The starting design is a 91-residue minibinder that lays one strand along an edge strand of a bacterial hydroxypyruvate isomerase and rests a helix on the hydrophobic surface beside it.

Target sequence: MLRFSANLSMLFGEYDFLARFEKAAQCGFRGVEFMFPYDYDIEELKQVLASNKLEHTLHNLPAGDWAAGERGIACIPGREEEFRDGVAAAIRYARALGNKKINCLVGR

Starting binder sequence: ENYRAKVTAILDEDTGEVEVSATLYDADGDELASDTVYVYKDDYISGMADLLEDLVDENGIDYDDFEADAYLYDISGAPLADGALFTVFDN

The predicted pose of the binder on its target:
């Protein structure tokens, strides 16, 4: 049986982020991915994953000010410390949530 | 040997009808199989997943190293989401 991972940044947007996990599980998804979990406590994320029997399959490095239109900082001179701090945060979330894939937006 | 699939949904926002298509490709990018079903917007996500699973099973494709992405468009062909709605993952 194929196992599908729902992109919660694209699906179920009519619900608040944490509520989307239950909606994905109800549709038969066994995994979830999302771009930027960094505004949520790791323990909250662990709980919604566990209670819905979902695997966390991918998230993104912090990509700058998303609301201001930034789409990656890896290639921007002068932002190397911000990038390294973002990598550290992304790894901390990945280890805690069991995710093995971190996506890096290259930038525009 | 990475088999690939693309699943697309074309949503008519006025009627709520969705055309769901799945296409399987071999490692060289040649089409192996395709199929299309019609569903309503309340069911299109599960419809996409079910169609893909049925198509893969009907063609005897092993799940190892299999990749698939699913996309949403309007009836003009414009994307309704900035990326894939879901993917297949191996556990």
């Amino acid at each position: 049986m194929l196992r599908f991972s729902a992109n919660l940044s694209m699906l179920f947007g009519e619900y608040d982020f944490l509520a989307r996990f239950e909606k994905a599980a109800q549709c038969g998804f066994r995994g979830v991915e999302f771009m930027f979990p960094y505004d949520y406590d790791i323990e909250e994320l662990k709980q919604v994953l566990a209670s819905n029997k979902l695997e966390h399959t991918l998230h993104n490095l912090p990509a700058g000010d998303w609301a201001a239109g930034e789409r990656g900082i890896a290639c921007i001179p002068g932002r190397e410390e911000e990038f390294r701090d973002g990598v550290a945060a992304a790894i901390r979330y990945a280890r805690a949530l069991g995710n093995k894939k971190i996506n890096c937006l290259v930038g525009r | 040997e990475n088999y690939r699939a693309k699943v697309t949904a074309i949503l008519d926002e006025d009627t709520g009808e969705v055309e769901v298509s799945a296409t399987l490709y071999d490692a060289d990018g040649d089409e192996l199989a395709s199929d299309t079903v019609y569903v309503y917007k309340d069911d299109y996500i599960s419809g996409m997943a079910d169609l893909l699973e049925d198509l893969v099973d009907e063609n005897g494709i092993d799940y190892d190293d299999f990749e698939a992405d699913a996309y949403l468009y309007d009836i003009s062909g414009a994307p309704l989401a900035d990326g894939a709605l879901f993917t297949v993952f191996d556990n």

All structures and binding changes described here are computational predictions rather than observations.

Binder Leu85, Thr87 and Phe89, in and just after the fifth strand, form backbone hydrogen bonds with target Asn7, Ser5 and Arg3, respectively. Between them, Phe86 and Val88 face a patch made of target Leu2, Phe4 and Phe29, which the binder's first helix also covers with Ile45, Ala49, Leu52 and Glu53. Each candidate mutates the best binder so far, called the baseline, and is compared with it.

Candidate Y63F/D82V is predicted to be affinity-lowering. In the baseline's loops, Tyr63 lies against target Met1 and Leu2, and Asp82 against target Met10. Both mutations remove polar groups, but the candidate cannot be placed reliably on the target, so the cause is unresolved.

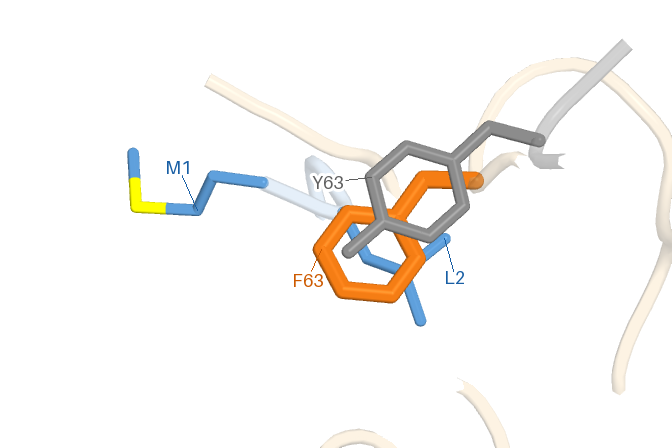
Y63F overlaid on the baseline pose near target Met1 and Leu2, with the old side chain gray, the new one orange and target residues blue. Dashes in these pictures mark polar contacts in a single prediction; the discussion ignores those that don't recur across predictions.

With A81E/F86Y, predicted binding suffers. Binder Ala81 normally touches target Met10, and Phe86 meets target Phe4 and Phe29. A charge or a hydroxyl may suit these nonpolar neighbors poorly, although no dependable pose is available to check this.

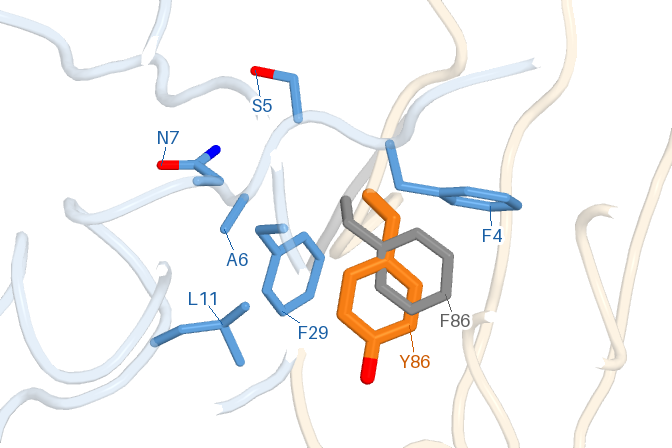
F86Y among target Phe4, Ser5, Ala6, Asn7, Leu11 and Phe29.

With I45V/A81V in place, the target is expected to be engaged worse than by the baseline. The first mutation shortens a helix side chain resting on target Leu11 and Phe29, while the second adds bulk beside target Met10. The resulting pose is uncertain, and neither mutation can be singled out.

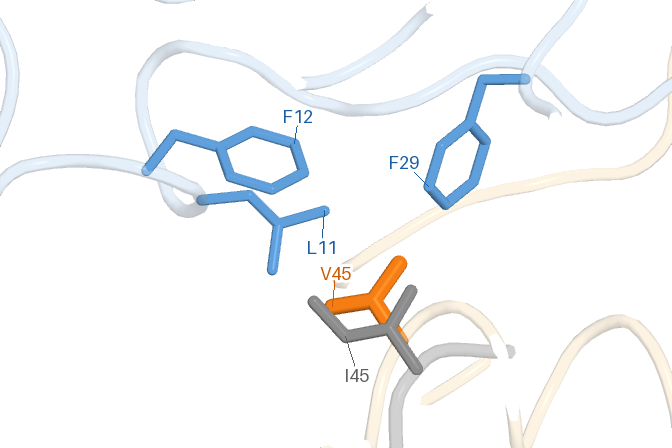
I45V beside target Leu11, Phe12 and Phe29.

In the presence of A49M, modelled binding appears greatly enhanced. Alanine at this helix position reaches only target Phe4, whereas methionine also reaches Gly28 and Phe29. Its long, flexible, nonpolar side chain probably fills space that alanine leaves empty. A49M is carried forward.

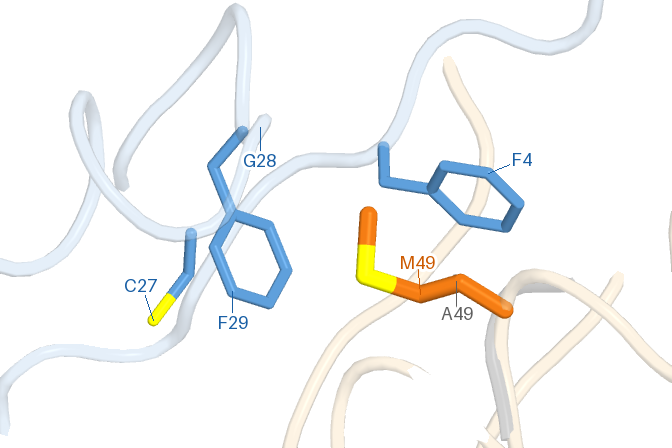
A49M with target Phe4, Cys27, Gly28 and Phe29.

Once E1S and D90N are introduced, the design becomes a tighter binder in the prediction. Binder position 1 makes no lasting target contact, and position 90 only grazes target Arg3, both before and after. The pair removes two negative charges from loops, but the contacts do not explain the gain. Both mutations join the baseline.

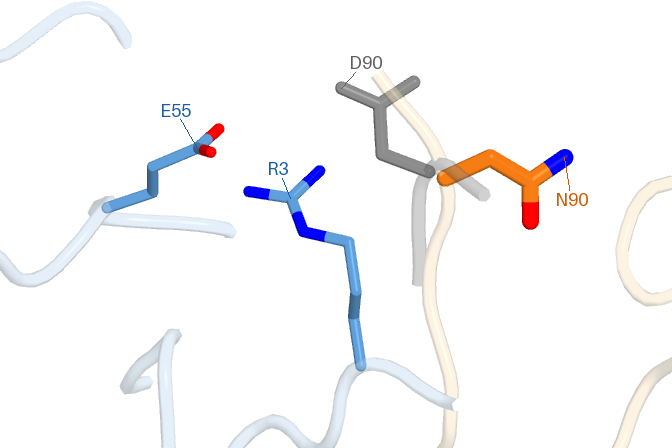
D90N near target Arg3 and Glu55.

The computed affinity of V88L/F89W declines sharply relative to the baseline. Binder Leu88 adds target Leu2 to valine's contact with Phe4. Trp89 keeps the backbone bond to target Arg3 but leaves target Phe4 and Ser5, and binder Asn91 loses its own hydrogen bond to that arginine. The combined bulk may unseat the end of the strand.

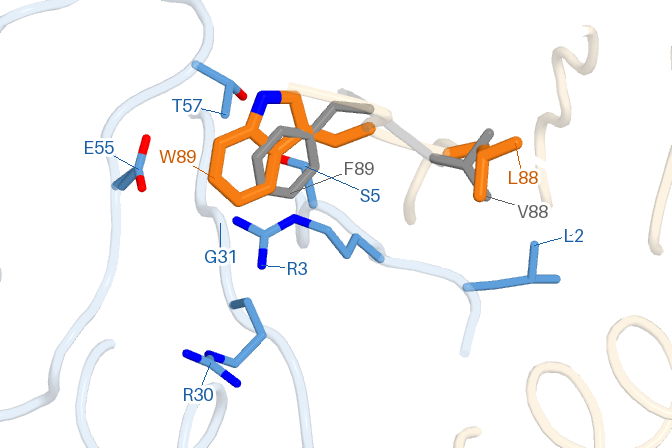
F89W and V88L with target Leu2, Arg3, Ser5, Arg30, Gly31, Glu55 and Thr57.

Candidate Y63W is predicted to be affinity-preserving. The tyrosine leans on target Met1 and Leu2, whereas tryptophan has no stable partner, suggesting that this loop contact contributes little. The baseline keeps Tyr63.

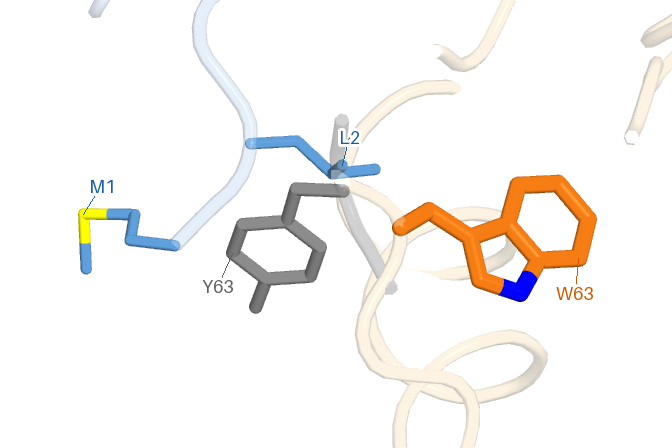
Y63W with target Met1 and Leu2.

For M49Q/G83W, predicted binding suffers badly. Glutamine puts a polar amide where methionine covers target Phe4, Gly28 and Phe29, and tryptophan replaces a loop glycine that just brushes target Met10. Either could be costly, but the candidate has no trustworthy pose from which to judge.

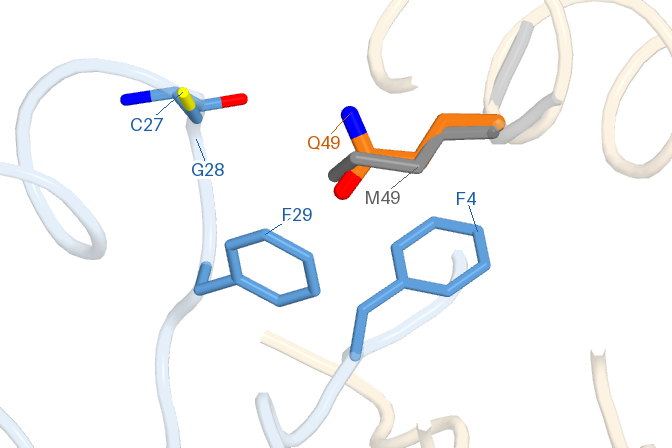
M49Q overlaid on the baseline pose, with target Phe4, Cys27, Gly28 and Phe29.

With F89M in place, the target is expected to be engaged about as well as by the baseline. Methionine keeps the backbone bond and, like phenylalanine, touches target Arg3, Phe4, Ser5, Arg30, Gly31, Glu55 and Thr57. Elsewhere, binder Leu52 gains target Phe4 and binder Asn91 loses its bond to target Arg3. An aromatic ring seems unnecessary here, although Phe89 is retained.

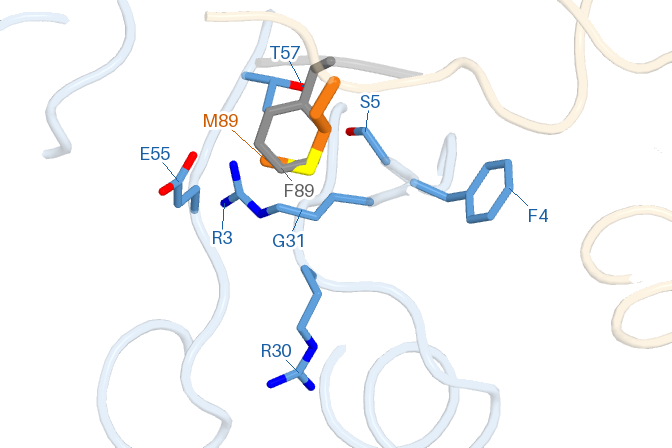
F89M surrounded by target Arg3, Phe4, Ser5, Arg30, Gly31, Glu55 and Thr57.

In the presence of Y44K/V88Q, modelled binding appears diminished. Binder Lys44, in the helix, gives up tyrosine's faint contact with target Leu11. Gln88 still meets target Phe4, as binder Leu52 now does, while Met49 slips off target Gly28. An amide on the hydrophobic patch is a plausible liability, but its effect is not isolated.

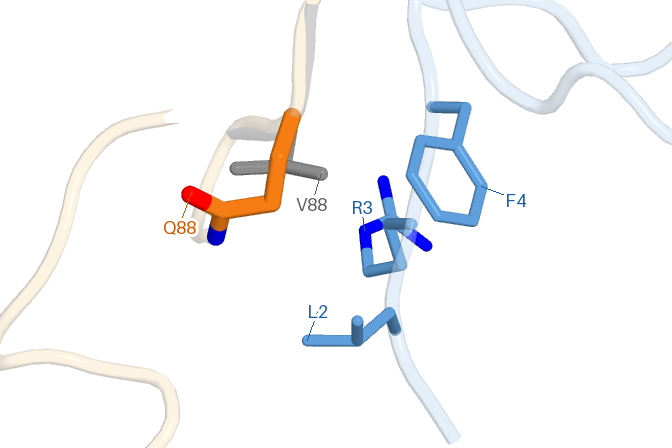
V88Q next to target Leu2, Arg3 and Phe4.

Once F86A is introduced, the design is predicted to become a weaker binder. Alanine keeps target Phe29 but cannot reach Phe4, and binder Ile45 loses target Leu11. Removing the ring probably leaves a gap that a new contact between binder Leu52 and target Phe4 does not offset.

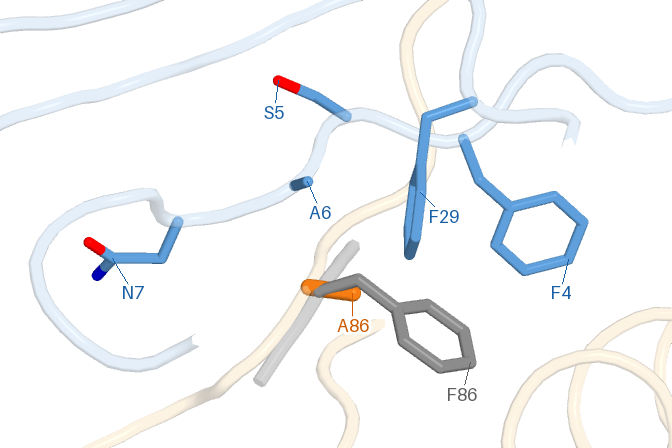
F86A with target Phe4, Ser5, Ala6, Asn7 and Phe29.

The computed affinity of M49P falls below the baseline's. Proline, like the original alanine, touches target Phe4 but misses Gly28 and Phe29. It may also distort the helix, since binder Leu52 and Glu53 lose target Leu2 and Met1, respectively.

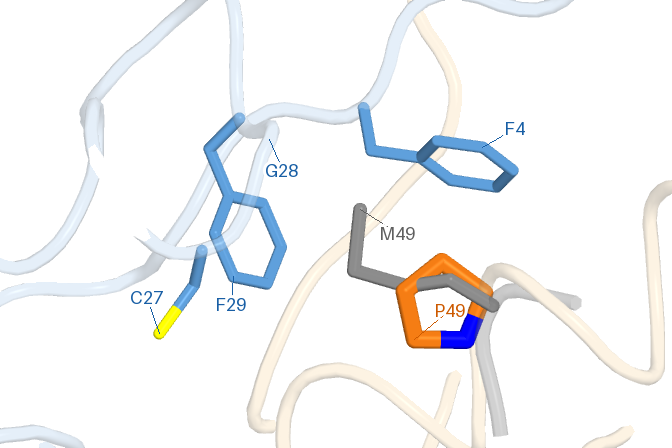
M49P beside target Phe4, Cys27, Gly28 and Phe29.

Candidate F89H is modelled as affinity-lowering. Histidine preserves the backbone bond to target Arg3 but none of phenylalanine's broad packing. Binder Glu53 and Asn91 also let go of target Met1 and Arg3, though binder Val88 gains target Leu2. The smaller, more polar ring appears to fill this site less well than phenylalanine or methionine.

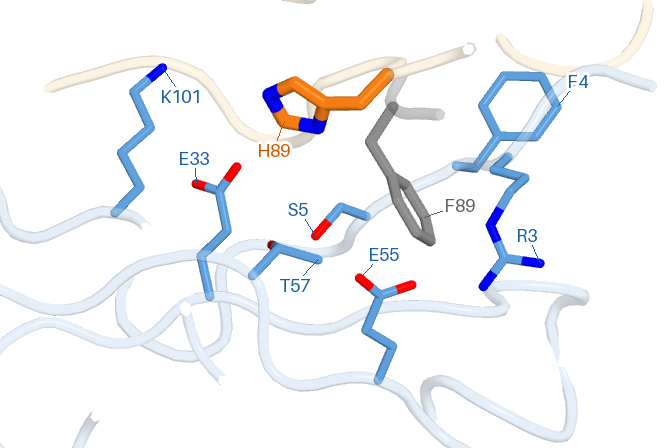
F89H with target Arg3, Phe4, Ser5, Glu33, Glu55, Thr57 and Lys101.

For F66I/T87S, predicted binding improves. In the binder's fourth strand, Ile66 only skims target Leu2, on which phenylalanine rests, while Ser87 keeps the backbone bond to target Ser5. Binder Val88 gains target Leu2, and Met49 loses target Gly28. The smaller side chains may let the interface settle differently, though their separate roles are unknown. Both are carried forward.

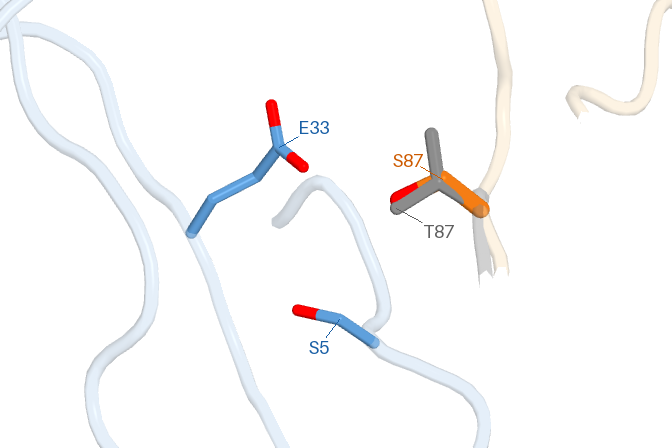
T87S near target Ser5 and Glu33.

With L52F in place, the target is expected to be engaged less well than by the baseline. Either side chain contacts target Leu2 and Phe4 from the helix. With phenylalanine, binder Met49 regains target Gly28, but target Leu2 loses both its backbone hydrogen bond to binder Glu53 and its contact with Val88. The larger ring may crowd its neighbors.

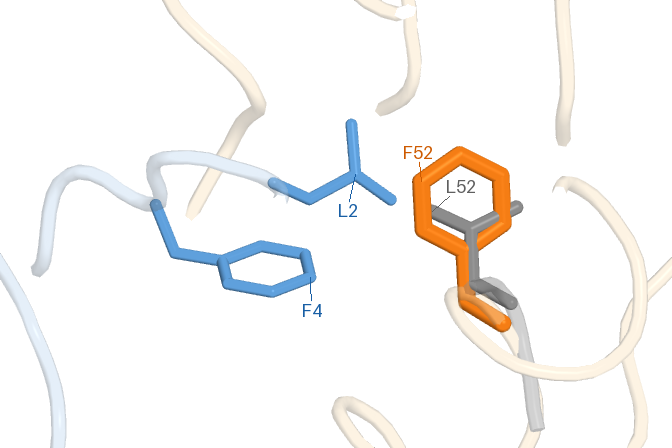
L52F with target Leu2 and Phe4.

In the presence of S87G, modelled binding appears essentially unaffected. Glycine makes the same backbone bond to target Ser5 as serine and threonine, consistent with this position acting mainly through its main chain. Ser87 stays.

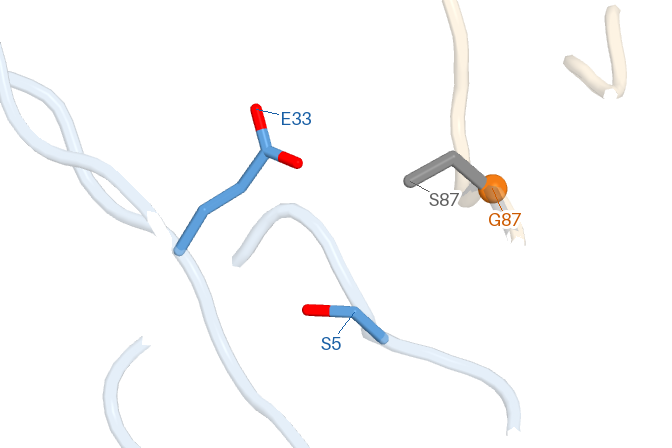
S87G near target Ser5 and Glu33.

Once E53A is introduced, the design is predicted to bind about as tightly as before. Glutamate lies against target Met1 and Leu2 and hydrogen bonds to the latter's backbone, whereas alanine scarcely reaches Leu2. Binder Ile45 also loses target Phe12. The hydrogen bond may do little more than repay the cost of displacing water. Glu53 is kept.

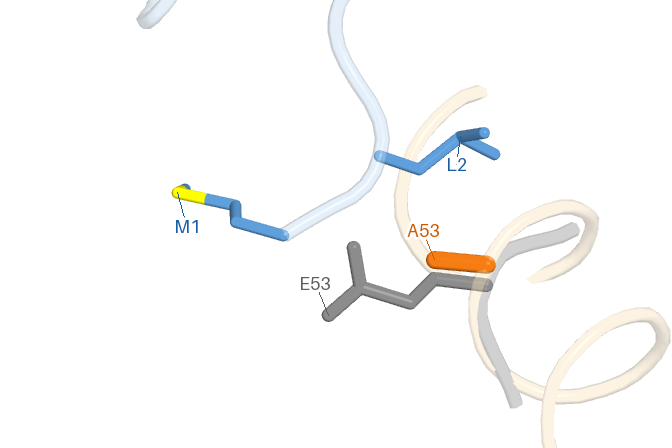
E53A beside target Met1 and Leu2.

The best design overall carries E1S, A49M, F66I, T87S and D90N. It has a confidently modelled interface and is predicted to bind far better than the start.

Final binder sequence: SNYRAKVTAILDEDTGEVEVSATLYDADGDELASDTVYVYKDDYISGMMDLLEDLVDENGIDYDDIEADAYLYDISGAPLADGALFSVFNN

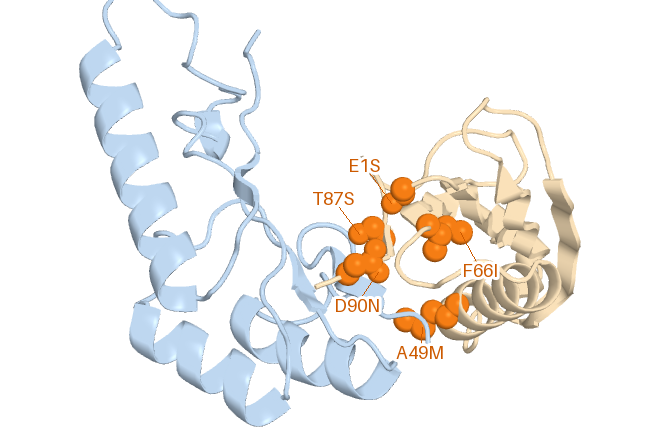
The final complex, with the target pale blue, the binder pale orange and the side chains that differ from the start as orange spheres.

Against this target, the predictions favor a binder that pairs its backbone at positions 85, 87 and 89 with target Asn7, Ser5 and Arg3, and covers target Leu2, Phe4 and Phe29 with nonpolar side chains. On the binder's helix, they favor methionine's long reach at 49 and leucine over phenylalanine at 52, with Ile45 alongside. Along its strand, they favor phenylalanine at 86 and either phenylalanine or methionine at 89. Valine is the best supported choice at 88, although alternatives appear only in paired mutations. Binder positions 53, 63 and 87 tolerate the single substitutions tried. The predictions argue against shortening the side chains at 49 and 86, putting proline in the helix at 49, and placing histidine at 89. Less directly, the paired mutations caution against polar groups on the hydrophobic patch and added bulk at 88 and 89.